Reshaping a nanobody against a glycosyl transferase

The target was a family 2 glycosyl transferase from Pseudomonadota, or possibly one domain of it: MISGSLVLFHNDPSIFGQAITSFLEGCDGVLYIVDNSEYQSHHELFENSRVKYTFLGCNIGFGAAHNYAIHRLFPISDIHLILNPDVRFKPDVLPFLSKKMEAELDIGAMMPKVLYPNGELQYLCKLLPSPATLFFRRFIPISYFQNIINRRYELHALSEEHSAEIPSISGCFMLARTSIALKIGGFDTRYFMYMEDVDLVRRIGDHARILYEPYVFVEHGYAKGSYKNRALLIIHLKSAIKYFNKWGWFYDPIRILRNKKVIRLMHKL

The starting binder was a nanobody (VHH) of 115 residues: EVQLVESGGGLVQTGDSLRLSCAASGSISSIDIMAWFRQAPGKQRELVARVTSDGFTFYADFAKVRFTISRDTAKQTVYLQMSSLRPEDTAVYYCAVLYRSKPYWGQGTQVTVSS

Here is the predicted structure of the unmutated complex.
Amino acid sequence: MISGSLVLFHNDPSIFGQAITSFLEGCDGVLYIVDNSEYQSHHELFENSRVKYTFLGCNIGFGAAHNYAIHRLFPISDIHLILNPDVRFKPDVLPFLSKKMEAELDIGAMMPKVLYPNGELQYLCKLLPSPATLFFRRFIPISYFQNIINRRYELHALSEEHSAEIPSISGCFMLARTSIALKIGGFDTRYFMYMEDVDLVRRIGDHARILYEPYVFVEHGYAKGSYKNRALLIIHLKSAIKYFNKWGWFYDPIRILRNKKVIRLMHKL
Amino acid sequence: EVQLVESGGGLVQTGDSLRLSCAASGSISSIDIMAWFRQAPGKQRELVARVTSDGFTFYADFAKVRFTISRDTAKQTVYLQMSSLRPEDTAVYYCAVLYRSKPYWGQGTQVTVSS
Repeated sequence: MISGSLVLFHNDPSIFGQAITSFLEGCDGVLYIVDNSEYQSHHELFENSRVKYTFLGCNIGFGAAHNYAIHRLFPISDIHLILNPDVRFKPDVLPFLSKKMEAELDIGAMMPKVLYPNGELQYLCKLLPSPATLFFRRFIPISYFQNIINRRYELHALSEEHSAEIPSISGCFMLARTSIALKIGGFDTRYFMYMEDVDLVRRIGDHARILYEPYVFVEHGYAKGSYKNRALLIIHLKSAIKYFNKWGWFYDPIRILRNKKVIRLMHKL
Repeated sequence: EVQLVESGGGLVQTGDSLRLSCAASGSISSIDIMAWFRQAPGKQRELVARVTSDGFTFYADFAKVRFTISRDTAKQTVYLQMSSLRPEDTAVYYCAVLYRSKPYWGQGTQVTVSS
């Protein structure tokens, strides 16, 4: 049984309606919609028998909202989809991915190829971050070196023709094994926003493989306009600090091991 | 296969405490998740509490203050300590485990709270 969770925060119903439709057409499972908005969202698909809509009336954060669904999954779900409201995909995507997870029990999380609406690849498979990766990208004034760091961090050399085990995938579309997500306690809610998916995937990786599957794709929308909110930048910085306080600023052997593994794979190509 | 045996149910008065226990047996190595559910007459089965092998707990909102889940990994046993019982806690309480991604259920134990 596949389940899904989708978190709303002031999203356009025409956009998140496509995500709901993609899920409902892609499997026979239940989609939990957790609405973090201040005012109730509306859509005719909330009345669908396989949709469980919950209005929270306040923003409790991305991870906490998905945890609302995740902690309620036992015993009804084997595989759980973490889904952004601005993703859409064809009906064959979820069956293809879930069949692989059902056949290979050592897969803990999986992400397909993610495309922009114009068909270009989004580079959402990443190395585990270091303070240098996050800090230098922000303060390097020379775009040549910034581009080299970004291409390596964002795994630009990753094959589009072969599955790969990778250290980090995006929460925009992530299949997770329910038993592992529950075993590790779901998202760490100390992250209000940002880094929570990086932390979750890292912890799943302690128990199972994290797989990129390029044979199918999903479409993920463009960011809604630039938001230049300095408060959100501060929230991102605070979350990064919490992440490195948890995992280590200077000595992180798991990061080194997992990043080297995928870098060697890419170098061989 | 996993077999589950619940015990500790019964009839009590409002404000009383009960401790439910559930022993898991069979050819099993390690159980990742153990949980308690309940089903009141005419209602759907609902999660009460869950505990993982990594020590993470989760409680339904009605259980957060009054109930405590714990496990003994060596005995493969899960406990539910219920305090300040109310008539609305009257239900059949089911033990559940998730073993190798498959759920297993106990037969249930009746808890009845009189006013």

Numbering runs sequentially along each chain, not by an antibody scheme. Every structure and every verdict on binding here came from computation, not from experiment.

The site on the target comprised helical residues His71, Arg72, Ser179, Leu182, Lys183, Ile184 and His207, strand residue Arg177, and loop residues Phe74, Pro75, Asp78, Leu105 and Gly185. At the start, the binder's CDR1, CDR3 and framework surrounded target Phe74 and Pro75, while CDR2 reached from His71 to Lys183 and its neighbors. Each variant was built on the best design so far, called the working design, and compared with it.

1. Modeling suggested that, upon R50Y and S101R, the binder gained a great deal of affinity. In CDR2, Arg50 had hydrogen bonded to target His71, including its backbone. Tyr50 gave up the backbone bond but still bonded to and lay against His71, and it also reached target Leu182. A ring bearing a hydroxyl plausibly suited this mixed polar and greasy surface. Binder Phe56 meanwhile traded target Ile184 for His71. In CDR3, Ser101 had only grazed target Asp78 and Ser179, whereas Arg101 stretched along Leu105 and Arg177, despite sharing the latter's positive charge. The pair could not show which swap mattered more, and both entered the working design.

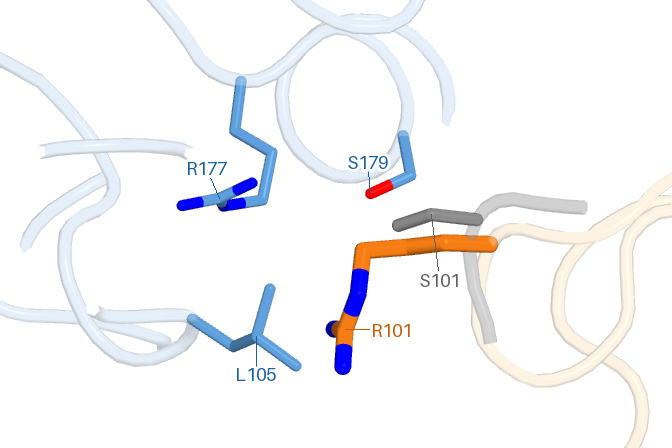
S101R with target Leu105, Arg177 and Ser179, showing the old side chain in gray, the new one in orange and target residues in blue. Each close-up shows one of several predicted models, with close polar atoms joined by dashes; a bond that most other predictions lack is treated as absent in the text.

2. Combining D32G and S53R was likely a major setback. Asp32 in CDR1 had rested against target Lys183 and formed a salt bridge with it, while Ser53 in CDR2 had brushed the same lysine. Neither Gly32 nor Arg53 held a steady contact. Glycine removed the acid and may have loosened the loop, and arginine added positive charge near a lysine, so either could have been responsible. Both were dropped.

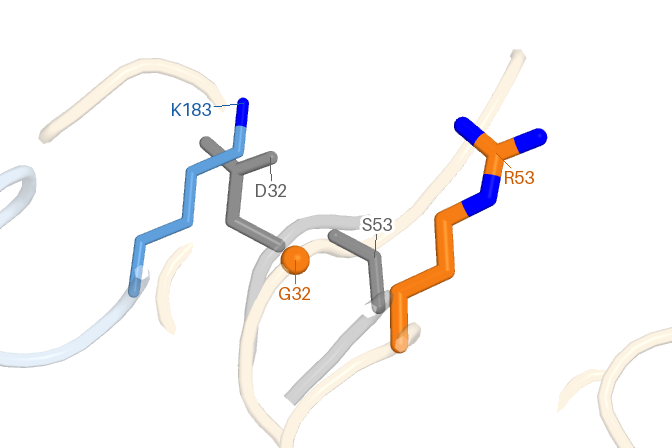
D32G and S53R with target Lys183.

3. L98Y weakened predicted binding. Leu98 in CDR3 had lain against target Phe74 and Ser179, and Tyr98 met the same residues, so the larger ring gained no new partner. Elsewhere, binder Asp32 stopped nestling against target Lys183. The extra bulk may have disturbed its surroundings, though the contacts explained little. Leu98 stayed.

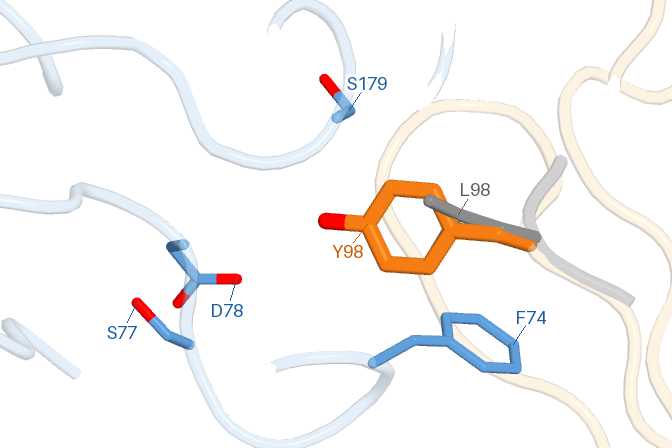
L98Y with target Phe74, Ser77, Asp78 and Ser179.

4. All told, the variant with D32E and T52S was predicted to bind more strongly. In the working design, CDR2 residue Thr52 had simply leaned on target Lys183. Ser52 kept that contact and hydrogen bonded to the lysine's backbone, perhaps because shedding a methyl group let its hydroxyl approach more easily. Glu32 lost the salt bridge to Lys183 and only skimmed target Ser179, so that bridge appeared dispensable here. Binder Ile33 and Pro103 also came against target Phe74. Neither swap could be credited alone, and both were carried forward.

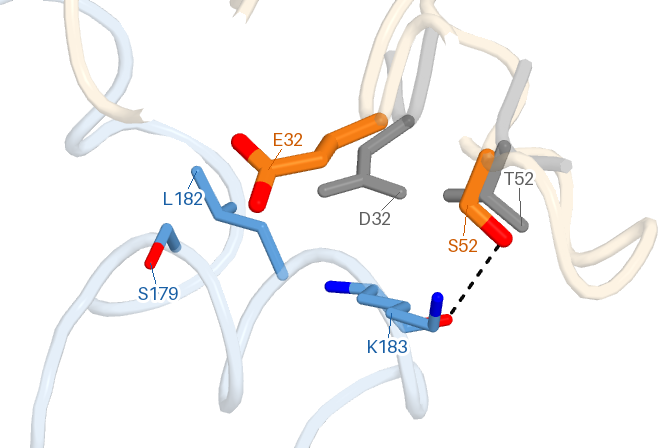
T52S and D32E with target Ser179, Leu182 and Lys183.

5. Changing to Y50R and P103L hurt predicted binding badly. Arg50 regained the bond to the backbone of target His71 and touched Phe74 and Leu182, but no longer lay against the histidine. In CDR3, Leu103 covered target Phe74 and Pro75 as proline had. Around them, binder Phe56 left His71 for Ile184, Ala96 lost Phe74, and framework Trp105 lost Pro75. A new salt bridge from binder Asp54 to target Lys183 did not compensate. The scattered losses suggested a poorer overall fit, and neither swap was kept.

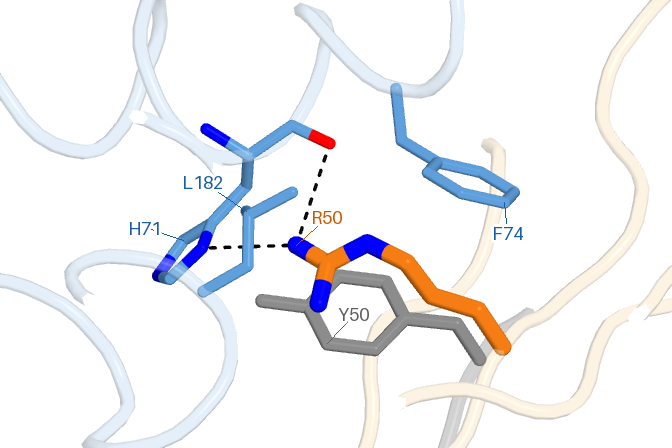
Y50R with target His71, Phe74 and Leu182.

6. Predicted affinity after S52W and A96W stood far below that of the working design. Ser52 had sat against the backbone of target Lys183, and Ala96 in CDR3 against Phe74. With both tryptophans, modeling could not place the binder reliably, so no new contacts could be read. One or both rings probably exceeded the room available. The small residues remained.

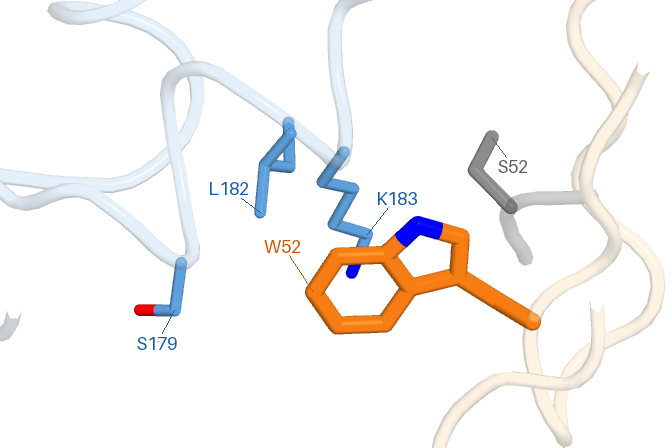
S52W with target Ser179, Leu182 and Lys183.

7. Modeling suggested that, upon D54E and A96D, the binder lost much of its affinity. In CDR2, Glu54 kept the contact Asp54 had made with target Lys183 and added a hydrogen bond to His207. Asp96 still touched target Phe74, but now offered it a charge instead of a methyl group, and binder Pro103 lost that ring. The cost of stripping water from an acid beside a hydrophobic residue was a plausible cause, though it was not isolated. Both swaps were discarded.

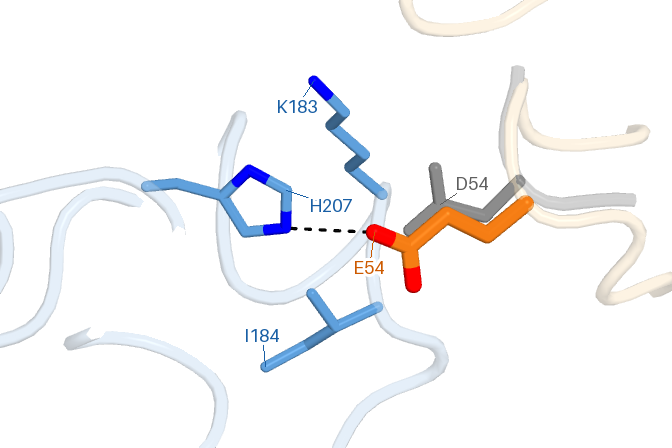
D54E with target Lys183, Ile184 and His207.

8. D54L was likely an improvement. Asp54 had touched only target Lys183, whereas Leu54 fitted against Lys183, Ile184 and His207. An acid might seem the natural partner for lysine, but much of a lysine side chain is hydrocarbon. Together with the isoleucine and the histidine ring, it apparently made a patch suited to a nonpolar residue. As the only swap, D54L earned the credit and joined the working design.

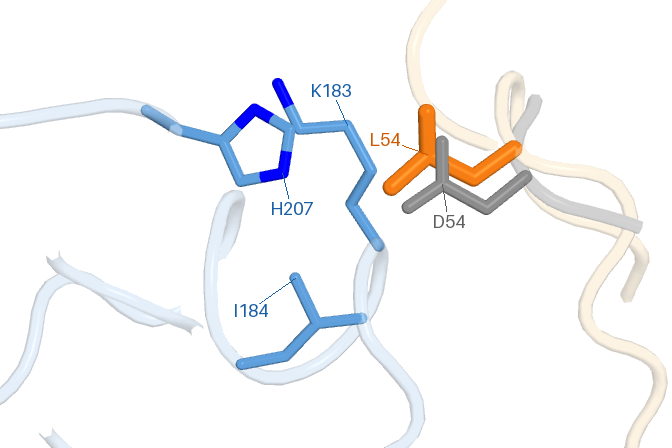
D54L with target Lys183, Ile184 and His207.

9. Y50R, this time alone, sharply weakened predicted binding. In the current working design, Tyr50 lay against target His71 and Leu182 and hydrogen bonded to His71 and the Leu182 backbone. Arg50 made only hydrogen bonds to His71. Binder Leu54 also lost target His207, Pro103 lost Phe74, and Phe56 again slipped from His71 to Ile184. The tyrosine thus seemed to seat its neighbors as well as itself, which supported a role for it in variants 1 and 5. Tyr50 was retained.

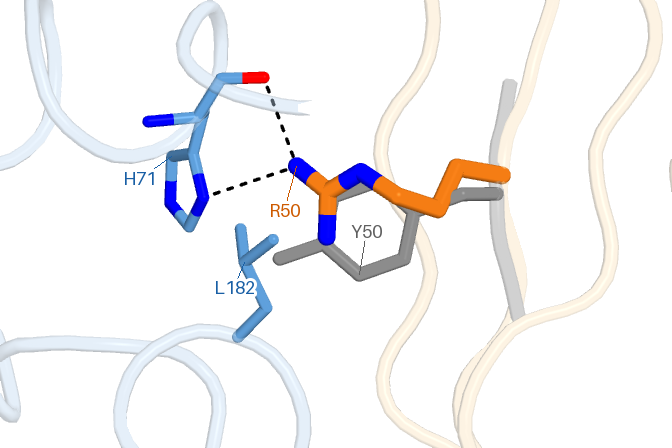
Y50R with target His71 and Leu182.

10. All told, the variant with S53N and F56T was expected to bind more weakly. Asn53, like serine, made only glancing contact with target Lys183. Phe56 in CDR2 had spanned target His71 and Gly185, and Thr56 exchanged that coverage for a hydrogen bond to the Lys183 backbone. The bond probably did not repay the lost aromatic surface, although S53N could have contributed. The working design was unchanged.

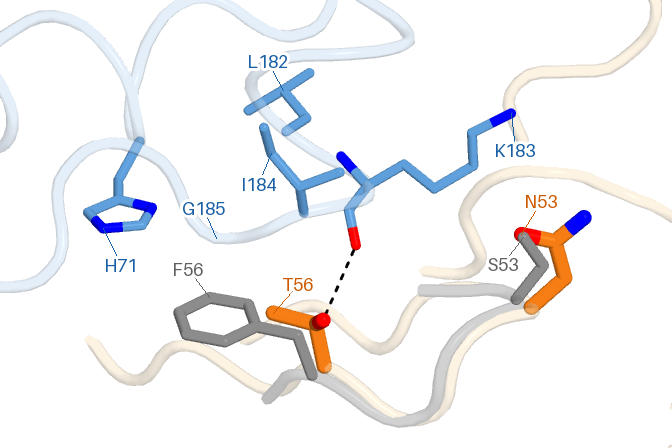
F56T and S53N with target His71, Leu182, Lys183, Ile184 and Gly185.

11. The change to F56P and P103A hurt predicted binding. Pro56 still touched target Gly185 but no longer reached His71. Ala103 kept proline's contacts with target Phe74 and Pro75, with less surface to offer. Adding or removing a proline can also alter a loop's shape, so the cause was uncertain, but both replacements of Phe56 had now lost His71 and fared worse. Neither swap was adopted.

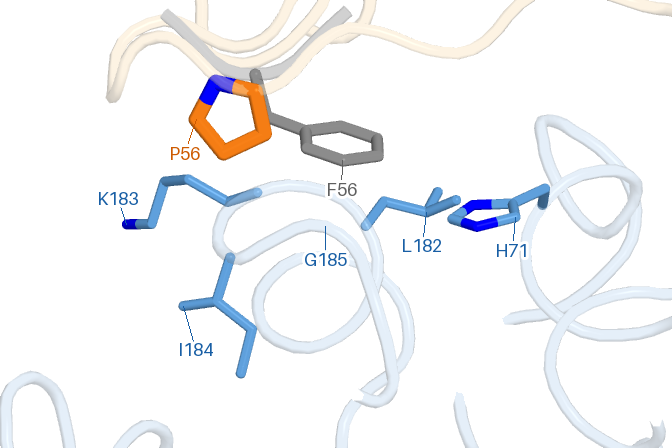
F56P with target His71, Leu182, Lys183, Ile184 and Gly185.

12. Computed affinity after E32N and L54F stood well below that of the working design. There, Glu32 had settled into a hydrogen bond with target Ser179, whereas the shorter, neutral Asn32 merely grazed Ser179 and Lys183. Phe54 kept target Lys183 and His207 but missed Ile184, perhaps because a flat ring fitted less closely than branched leucine. Binder Tyr50 also lost its bond to the target's Leu182 backbone. The blame could not be divided, and Glu32 and Leu54 stayed.

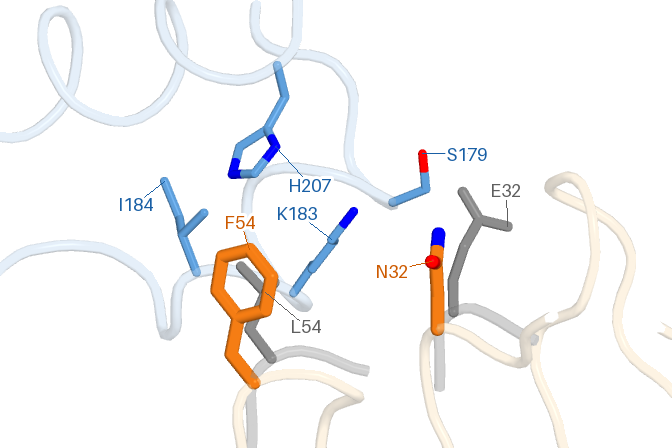
L54F and E32N with target Ser179, Lys183, Ile184 and His207.

13. Modeling suggested that, upon L54V and F58D, the binder lost affinity. The shorter Val54 touched target Lys183 but not Ile184 or His207. In CDR2, Asp58 remained against target His71, as Phe58 had been, and formed a salt bridge with Arg72. Binder Leu47 and the backbone of Tyr59 also engaged Arg72, but Tyr50 lost its hydrogen bond to His71. The gains at Arg72 apparently fell short of the losses, and the pair was set aside.

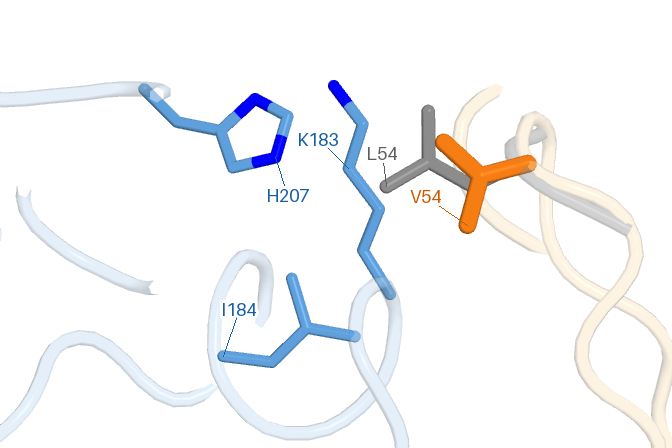
L54V with target Lys183, Ile184 and His207.

14. S52K was likely a severe setback. Ser52 had tucked against target Lys183 and bonded to its backbone, but with Lys52 no trustworthy model of the complex emerged. A long, positive side chain probably lacked room and may have been repelled by the target's lysine. Like the earlier tryptophan variant, this pointed to a tight space at position 52, and serine was kept.

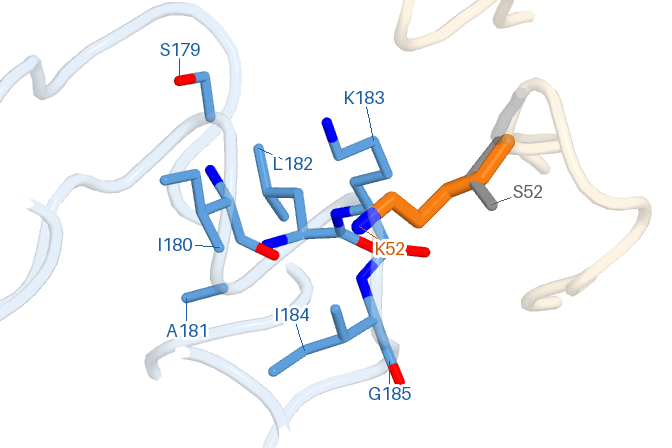
S52K laid onto the earlier design's pose, with target residues Ser179 through Gly185.

The best design overall was variant 8, carrying D32E, R50Y, T52S, D54L and S101R. It had a confidently modeled interface and was predicted to bind far better than the starting nanobody.

Its sequence was: EVQLVESGGGLVQTGDSLRLSCAASGSISSIEIMAWFRQAPGKQRELVAYVSSLGFTFYADFAKVRFTISRDTAKQTVYLQMSSLRPEDTAVYYCAVLYRRKPYWGQGTQVTVSS

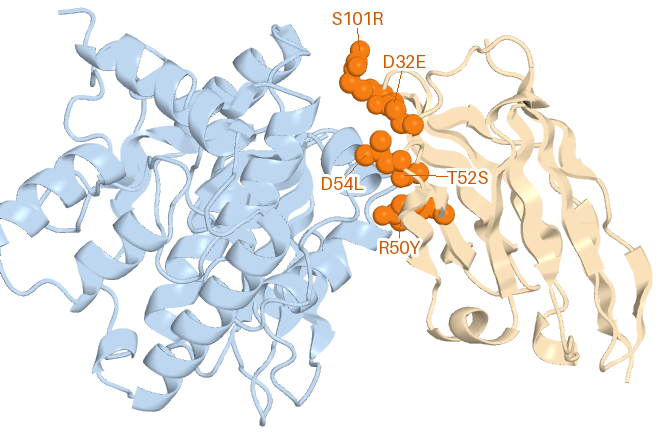
The whole final complex, with the target in pale blue, the binder in pale orange and side chains that differ from the start as orange spheres.

The predictions favored a binder whose CDR2 fitted closely between target His71 and the stretch from Leu182 to Gly185. The firmest lessons came from single swaps: tyrosine at binder position 50 to bridge His71 and Leu182, leucine at 54 to cover Lys183, Ile184 and His207, and a small residue such as serine at 52 beside the Lys183 backbone. Paired swaps gave weaker support to aromatic rings at 56 and 58 against His71, glutamate at 32 near Ser179, and arginine at 101 along Leu105. Around target Phe74 and Pro75, the favored design kept a nonpolar lining of binder Ile33, Ala35, Phe37, Ala96, Leu98, Pro103 and Trp105.

The predictions disfavored arginine at binder position 50, long or bulky residues at 52, tyrosine at 98 and, less certainly, bulk or charge at 96. They also argued against giving up close nonpolar contact merely to gain a hydrogen bond or salt bridge.